# Fitting a nanobody to an acid-rimmed patch on ClpS

How can a protein cover an oily patch that is bordered by charge? This site on ClpS, the bacterial ATP-dependent Clp protease adaptor, sets a tyrosine, a phenylalanine and a valine among aspartates and glutamates. Burying nonpolar groups is generally favorable, but taking water away from a carboxylate is costly unless a polar partner replaces it.

All structures and binding effects described here are computed, and none is measured.

Target sequence: MENTAVAPAATPSTSPKGKSEEQHERLFHVVLLDDDEHTYDYVIEMLQKLFVFSTEVAFQHAVEVDTTGRTIVITCERPQAEFARDQIQAYGADPRMPNSKGSMSAVLVPVGNTDVG

Starting nanobody: DVQLVESGGGLVQPGGSLRLSCAASGRTSSILIMGWFRQAPGKEREFIGAILWSVGITYYALSEYGRFTISRDNSKNTLYLQMNSLRPEDTAVYYCAAARKGGRIRRGGFAYWGQGTLVTVSS

Co-folded model of the target and the binder:
């Protein structure tokens, strides 16, 4: 009895209580974090290269990470999110910054769990 | 070595419109991004939006700024802020700022600032 009496939880906010157990649809935000070792130029170029973003989208992310401290680059399932995080963290130091010792940091944040008890 | 001078502020009635200008001079070829900020009395400076200087792509801070439009004229090295449907809450000193090529992504990104221009919205 996988009991489909409750309508399939297509809508995440009203989902059945046990849907997270399968986690086939669990999404993660890939969140780029600001720091003092990288430039606007670096962020725009990195995002264009890694995610094939237009200049507009890459610029918007760069301003957001500067002004708020973080930006959600993509939202996807865990394997792709981990791959994206790893690509960011392997991209390398910013040659424009003499104190840049490595890549920027990114973290994964699960979608939708923060406010739903 | 980039100097920014705002103009166009003044007194305006609620519902009115105002266009602010920011003239850039000096080493303007080093400008990557220009932006607008404002600071109301007793409050922290608030980011309004920015423009990628070479191509004119804009970014606006969250919340409702559909009343404000950022544009630029590269031939005059001038940034604009068009403000429509003004409200008393828009009363603030408005600042123009610039981020240079090679500017860092945090706290040093907008390194050049104007002195500000006062906008007062009152009946």
């Amino acid at each position: 009895m996988e009991n489909t009496a409750v309508a399939p939880a297509a809508t995440p906010s009203t989902s059945p209580k046990g849907k997270s157990e399968e986690q086939h649809e669990r999404l993660f935000h890939v969140v780029l974090l600001d720091d003092d070792e990288h430039t606007y130029d670096y962020v725009i170029e990195m995002l264009q290269k890694l995610f094939v973003f237009s200049t507009e989208v890459a610029f918007q992310h760069a301003v957001e990470v500067d002004t708020t401290g973080r930006t959600i680059v993509i939202t996807c399932e865990r394997p792709q999110a981990e791959f994206a995080r790893d690509q960011i963290q392997a991209y390398g130091a910013d040659p424009r910054m003499p104190n840049s010792k490595g890549s920027m940091s990114a973290v994964l944040v699960p979608v939708g769990n923060t406010d739903v008890g | 070595d980039v100097q920014l001078v705002e103009s166009g502020g003044g007194l305006v009635q609620p519902g009115g419109s105002l266009r602010l200008s920011c003239a850039a001079s000096g080493r303007t070829s080093s400008i990557l991004i220009m932006g607008w900020f404002r600071q109301a009395p007793g409050k922290e400076r608030e980011f309004i939006g920015a423009i990628l200087w070479s191509v004119g792509i804009t970014y606006y801070a969250l919340s409702e700024y559909g009343r404000f439009t950022i544009s630029r004229d590269n031939s005059k090295n001038t940034l604009y802020l068009q403000m429509n449907s003004l409200r008393p809450e828009d009363t603030a000193v408005y600042y123009c700022a610039a981020a240079r090529k090679g500017g860092r992504i945090r706290r040093g990104g907008f390194a050049y600032w104007g002195q500000g221009t006062l906008v007062t919205v009152s009946s």

Numbering runs sequentially along each chain and follows no antibody scheme. Initially, the binder's CDR1 loop meets target Tyr40 and Phe59, CDR2 and the neighboring framework cover the helical stretch from target Thr55 to Thr67, and CDR3 reaches toward target Asp34 through Asp41.

## Arginine 104 to lysine

Is this mutant an improvement over the starting design for binding ClpS?

Prediction: No, it is on par. Either side chain at this CDR3 position rests against target Met97, and both are long and positively charged. Arginine stays.

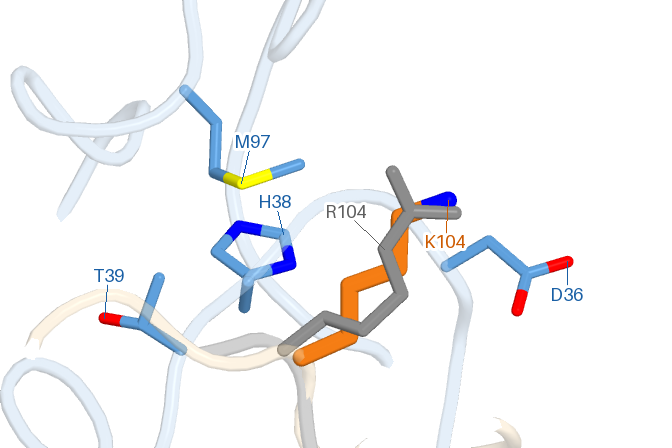
Arginine 104 to lysine, with the old side chain gray, the new one orange, and target Asp36, His38, Thr39 and Met97 blue. Each close-up shows one of several predicted models, with close polar atoms joined by dashes; the text goes by what most predictions agree on, which may be fewer bonds.

## Glycine 103 to arginine

Would this mutation give a stronger or weaker binder?

Prediction: Much weaker. The backbone of Gly103 in CDR3 hydrogen-bonds to that of target Tyr40, whereas the mutant cannot be placed reliably. Arginine may disrupt this loop arrangement, though no dependable structure shows how. Glycine stays.

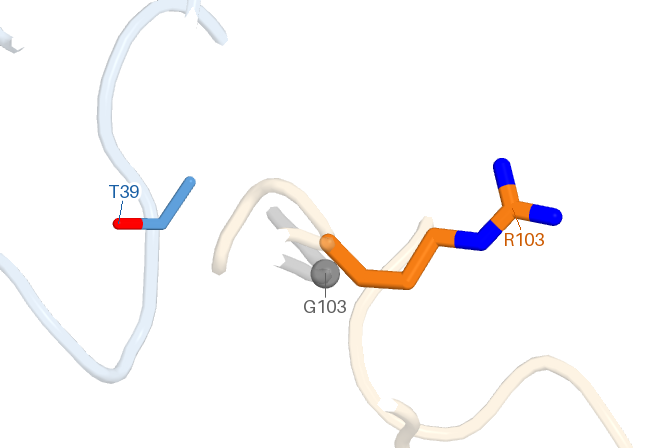
Glycine 103 to arginine, with target Thr39.

## Lysine 101 to serine and isoleucine 105 to serine

How would you describe the impact of these CDR3 mutations on binding?

Prediction: Positive, most likely. Binder Lys101 only grazes target Asp41, while Ser101 hydrogen-bonds to it. Binder Ile105 nestles among target Asp34, His38, Tyr40, Val43, Ala62, Val65 and Asp66, with a backbone hydrogen bond to His38; Ser105 merely brushes target Asp36 and Met97.

The binder shifts, losing the bond from its Gly103 to target Tyr40 and the salt bridge from its Arg106 to target Asp34. The new arrangement may outweigh these losses, but neither mutation can be credited alone. Both carry forward.

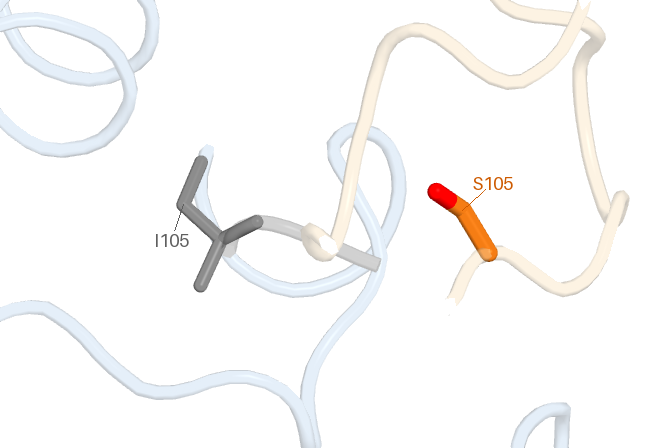
Isoleucine 105 to serine, with the old binder overlaid on the new pose and no target residue near enough to draw.

## Alanine 99 to valine

Does this mutant improve on the best design so far?

Prediction: Yes, it is an improvement. Both residues at this CDR3 position lie against target Tyr40, and valine's extra methyl groups plausibly fit the ring more snugly. Binder Leu32 loses its close contact with that ring. Valine is kept.

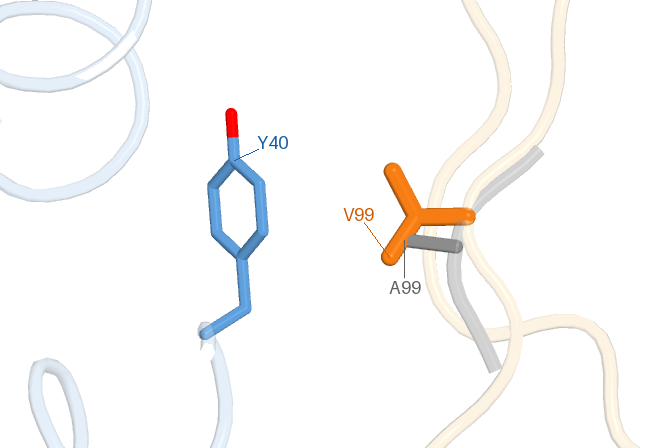
Alanine 99 to valine, with target Tyr40.

## Isoleucine 57 to tyrosine

With tyrosine here, would you call the binder stronger or weaker?

Prediction: Stronger. In CDR2, Ile57 contacts target Glu56 and Phe59, and Tyr57 also reaches target Thr55. A broad ring with a polar tip may suit this partly aromatic, partly polar helix surface. Tyrosine carries forward.

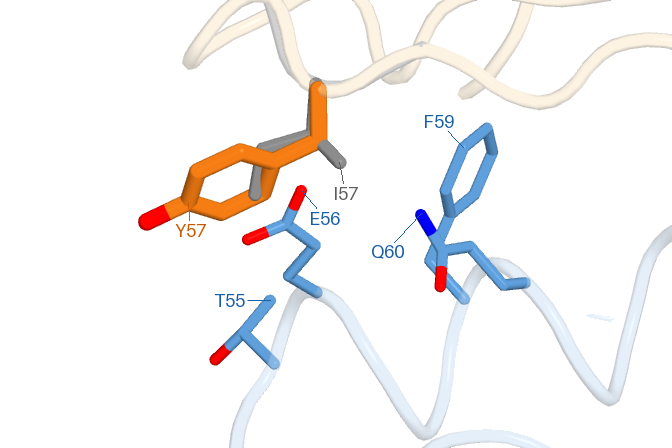
Isoleucine 57 to tyrosine, with target Thr55, Glu56, Phe59 and Gln60.

## Isoleucine 51 to aspartate

What impact would this mutation have on binding?

Prediction: Strongly negative, most likely. Either residue only skims target Phe59, but its CDR2 neighbors change. Binder Ala50 loses contact with target Val63, and binder Thr58 loses its backbone hydrogen bond to target Gln60. Binder Tyr57 leaves target Thr55 and gains a bond to Gln60. Charge at a position that supports the loop may distort it. Isoleucine stays.

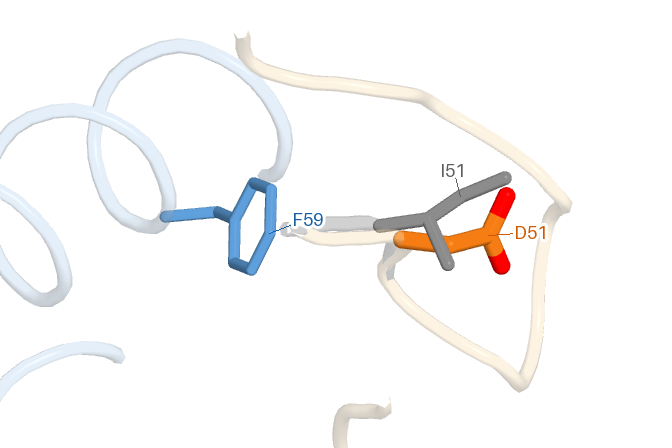
Isoleucine 51 to aspartate, with target Phe59.

## Leucine 32 to valine

Is this mutant better at binding ClpS than the best design so far?

Prediction: No, it is a large step backward. Leu32 in CDR1 lightly touches target Tyr40 and Asp41, while the shorter valine makes no lasting contact. So small a loss does not readily explain so large an effect. Leucine stays.

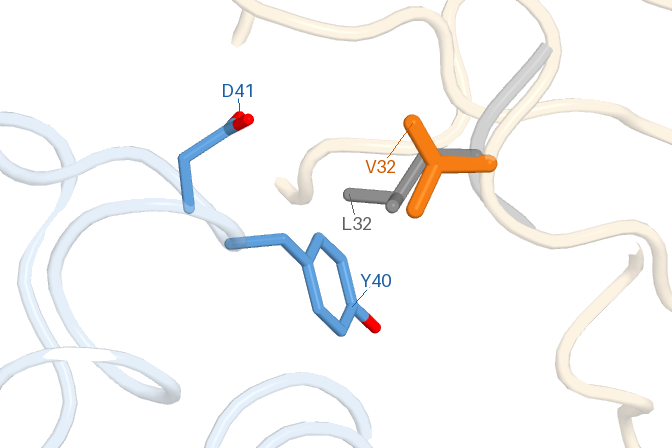
Leucine 32 to valine, with target Tyr40 and Asp41.

## Tyrosine 57 to isoleucine and serine 105 to isoleucine

Would these mutations together make a stronger or weaker binder?

Prediction: Much weaker. Binder Ile57 meets target Thr55, Glu56 and Phe59, as tyrosine does. Where binder Ser105 grazes target Met97, Ile105 recovers its extensive original contacts, including the backbone bond to target His38. Binder Arg106 gains contact with target Asp35 and a salt bridge to Asp36.

These richer contacts do not explain the decline. Losing the favorable tyrosine probably contributes, but the separate effect of Ile105 is unknown. Neither mutation is kept.

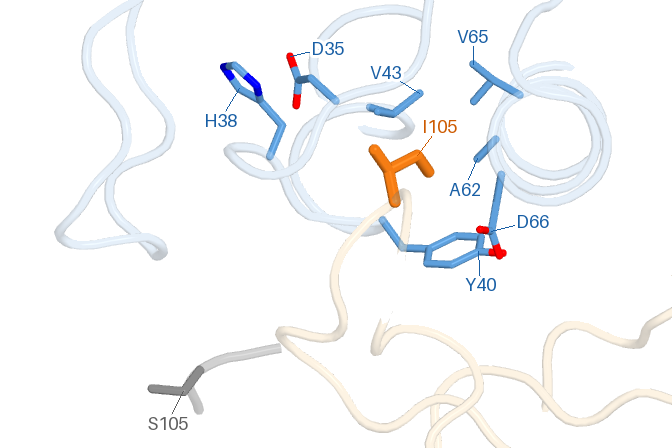
Serine 105 to isoleucine, with the old binder overlaid on the new pose and target residues including His38, Tyr40, Val43 and Asp66.

## Isoleucine 51 to arginine

How would you describe this mutation's effect on binding?

Prediction: Negative, most likely. Arginine keeps isoleucine's marginal contact with target Phe59, so the interface offers little explanation. Since both charges fare poorly here, CDR2 may need a nonpolar residue for internal support. Isoleucine stays.

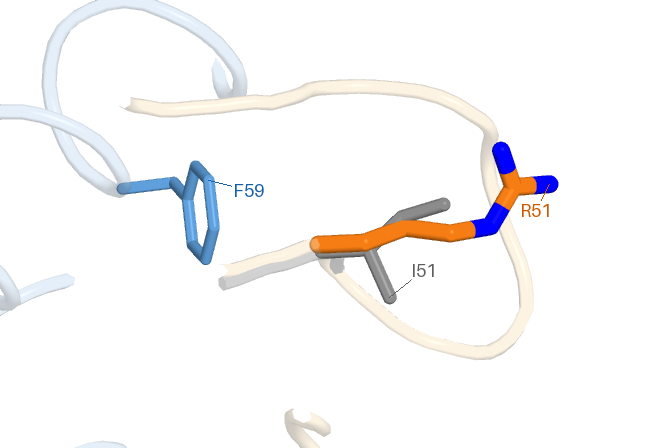
Isoleucine 51 to arginine, with target Phe59.

## Serine 101 to proline

Is the proline mutant an improvement over the best design so far?

Prediction: No, it is a step backward. The hydrogen bond from binder Ser101 to target Asp41 gives way to a glancing contact. Proline has neither a hydroxyl nor a backbone NH to offer a carboxylate, which probably accounts for the loss. Serine stays.

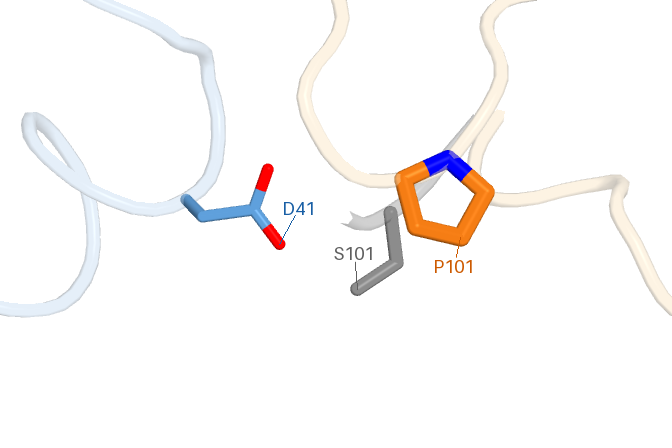
Serine 101 to proline, with target Asp41.

## Isoleucine 33 to valine

Would you expect a stronger or weaker binder from this mutation?

Prediction: Neither; it is comparable to before. Both residues at this CDR1 position sit against target Tyr40 and Phe59, so isoleucine's extra carbon appears dispensable. The design is unchanged.

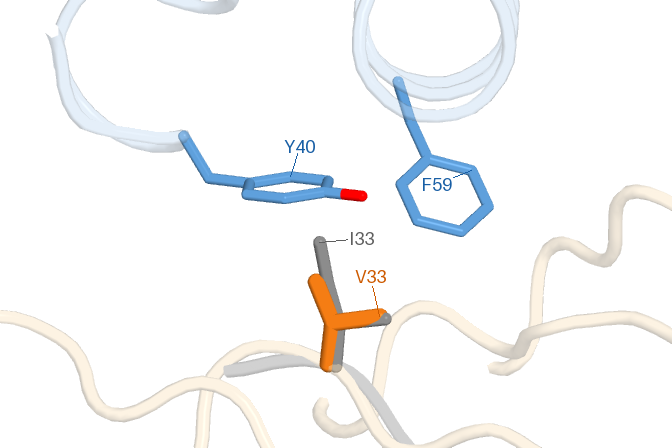
Isoleucine 33 to valine, with target Tyr40 and Phe59.

## Serine 101 to aspartate and phenylalanine 110 to tyrosine

What is the impact of this CDR3 pair on binding?

Prediction: Strongly negative, most likely. Binder Asp101 puts a negative charge beside target Asp41 in place of a hydrogen bond, and binder Gly102 loses its backbone bond to that residue. Binder Phe110 brushes target Tyr40 and Asp66; Tyr110 brushes only the former. Repulsion is the likeliest cause, although the mutations are not tested separately. Both are dropped.

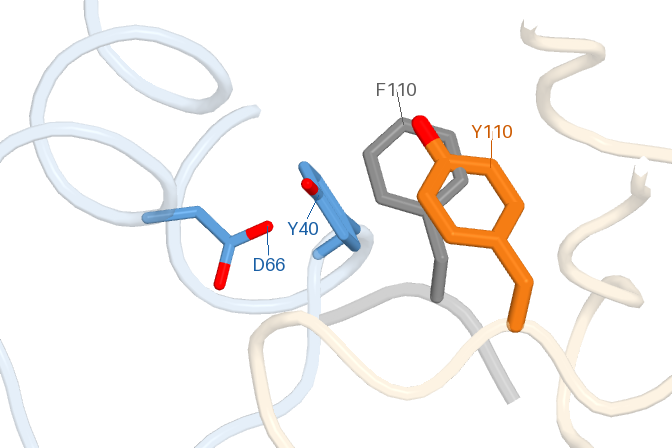
Phenylalanine 110 to tyrosine, with target Tyr40 and Asp66.

## Valine 99 to lysine

Does the lysine mutant bind better than the best design so far?

Prediction: No, it is far worse. Binder Val99 rests on target Tyr40, but the mutant has no reliable bound arrangement. A long, charged chain presumably suits this spot less well than compact, nonpolar alanine or valine. Valine stays.

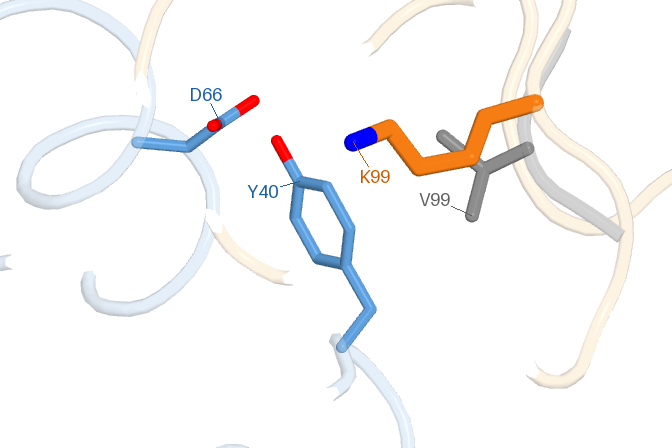
Valine 99 to lysine, with target Tyr40 and Asp66.

## Threonine 58 to glutamine

Is the resulting binder stronger or weaker?

Prediction: Neither; it is about the same. This CDR2 position hydrogen-bonds to target Gln60 through its backbone in both cases, which may be why the swap matters little. Threonine stays.

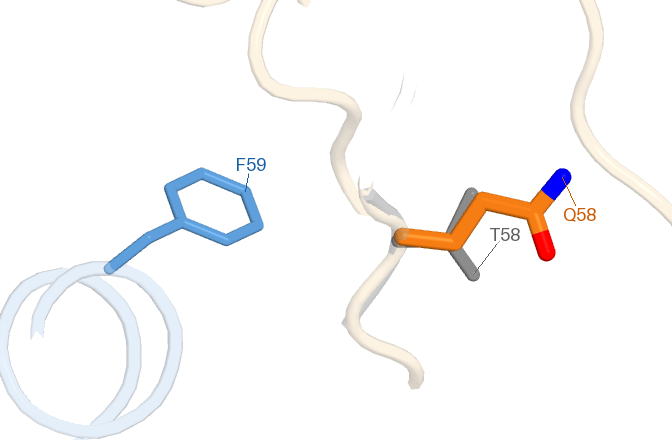
Threonine 58 to glutamine, with target Phe59.

## Leucine 32 to tyrosine and glycine 102 to glutamate

How would you describe their combined impact on binding?

Prediction: Negligible, most likely. Binder Tyr32 presses against target Tyr40, Asp41 and Ile44, where leucine only skims the first two. Meanwhile, binder Glu102 loses glycine's backbone bond to target Asp41 and finds no stable partner. A gain may offset a loss, or both may be small. Neither mutation is kept.

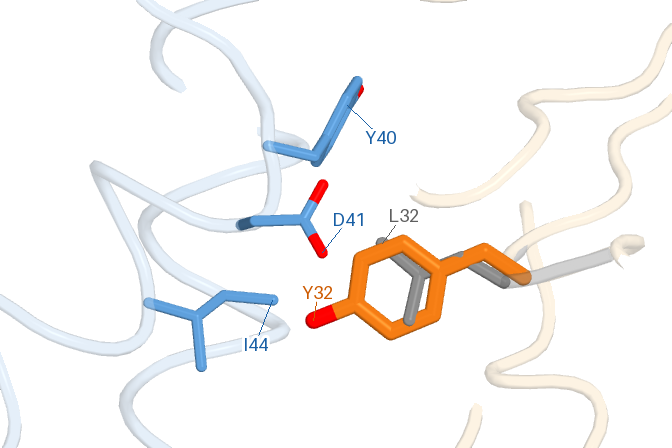
Leucine 32 to tyrosine, with target Tyr40, Asp41 and Ile44.

## Glycine 108 to glutamine

Is this mutant an improvement over the best design so far?

Prediction: No, it is on par. Gly108 in CDR3 grazes target Asp66, and glutamine adds only a faint touch on target Tyr40, apparently too little to matter. Glycine stays.

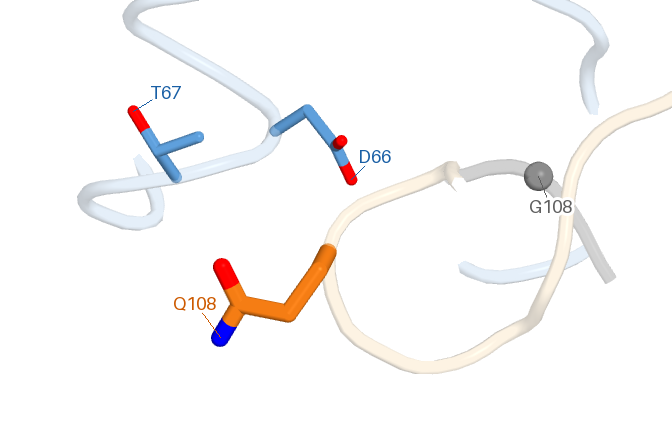
Glycine 108 to glutamine, with the old binder overlaid on the new pose beside target Asp66 and Thr67.

## Arginine 107 to asparagine

Would asparagine here give a stronger or weaker binder?

Prediction: Neither; the two are comparable. Arg107 in CDR3 has no consistent target partner, and asparagine just reaches target Asp36. The positive charge seems to add little despite the acidic surface. Arginine stays.

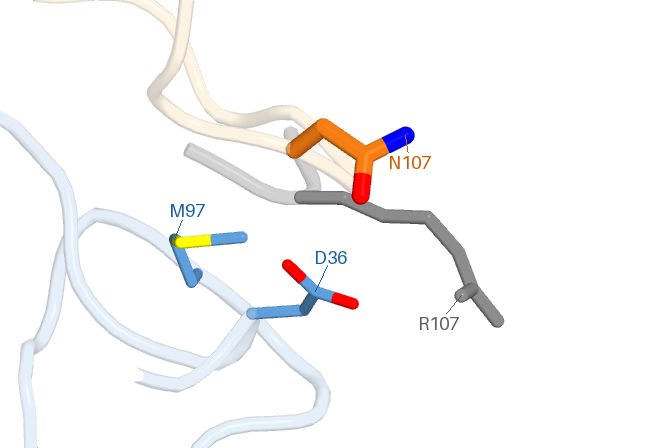
Arginine 107 to asparagine, with target Asp36 and Met97.

## Glycine 103 to glutamate

What effect would this mutation have on binding?

Prediction: Negligible, most likely. Binder Gly103 now only brushes target Thr39, and glutamate adds light contacts with target Tyr40 and Asp41. The contrast with arginine could reflect charge, or the earlier shift that removes this position's backbone bond. Glycine stays.

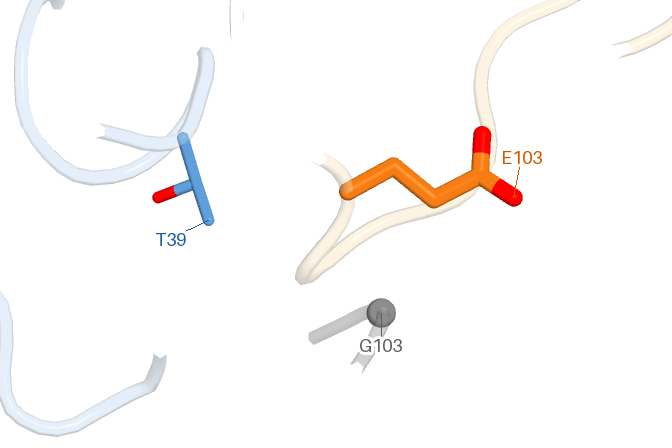
Glycine 103 to glutamate, with target Thr39.

## What ClpS wants from a binder

The best design overall combines isoleucine 57 to tyrosine, alanine 99 to valine, lysine 101 to serine and isoleucine 105 to serine. It is predicted to bind far better than the starting nanobody, with a confidently modelled interface.

Final nanobody: DVQLVESGGGLVQPGGSLRLSCAASGRTSSILIMGWFRQAPGKEREFIGAILWSVGYTYYALSEYGRFTISRDNSKNTLYLQMNSLRPEDTAVYYCAAVRSGGRSRRGGFAYWGQGTLVTVSS

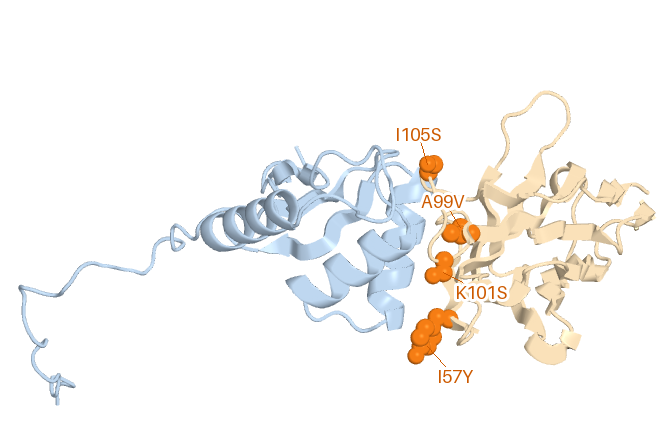
The final complex, with ClpS pale blue, the binder pale orange and side chains that differ from the start as orange spheres.

The predictions favor nonpolar cover for target Tyr40, Phe59 and Val63. Compact, branched side chains suit target Tyr40: valine at binder position 99, and isoleucine or valine at 33. Along the helix, binder Leu52, Tyr57 and Tyr59 meet target Phe59, while binder Phe47, Ala50 and Tyr59 cover target Val63. Of these helix-facing positions only 57 is varied, and it prefers tyrosine to isoleucine.

At the polar rim, the predictions favor hydrogen bonds, from binder Ser101 and the Gly102 backbone to target Asp41, and from the backbone of binder position 58 to target Gln60. The favored design pairs serine 101 with serine 105, even though isoleucine at 105 touches much more of the target.

The changes to avoid in the binder, as modelled, are charge at 51, lysine at 99, valine at 32, proline and probably aspartate at 101, and arginine at 103, at least in the starting arrangement.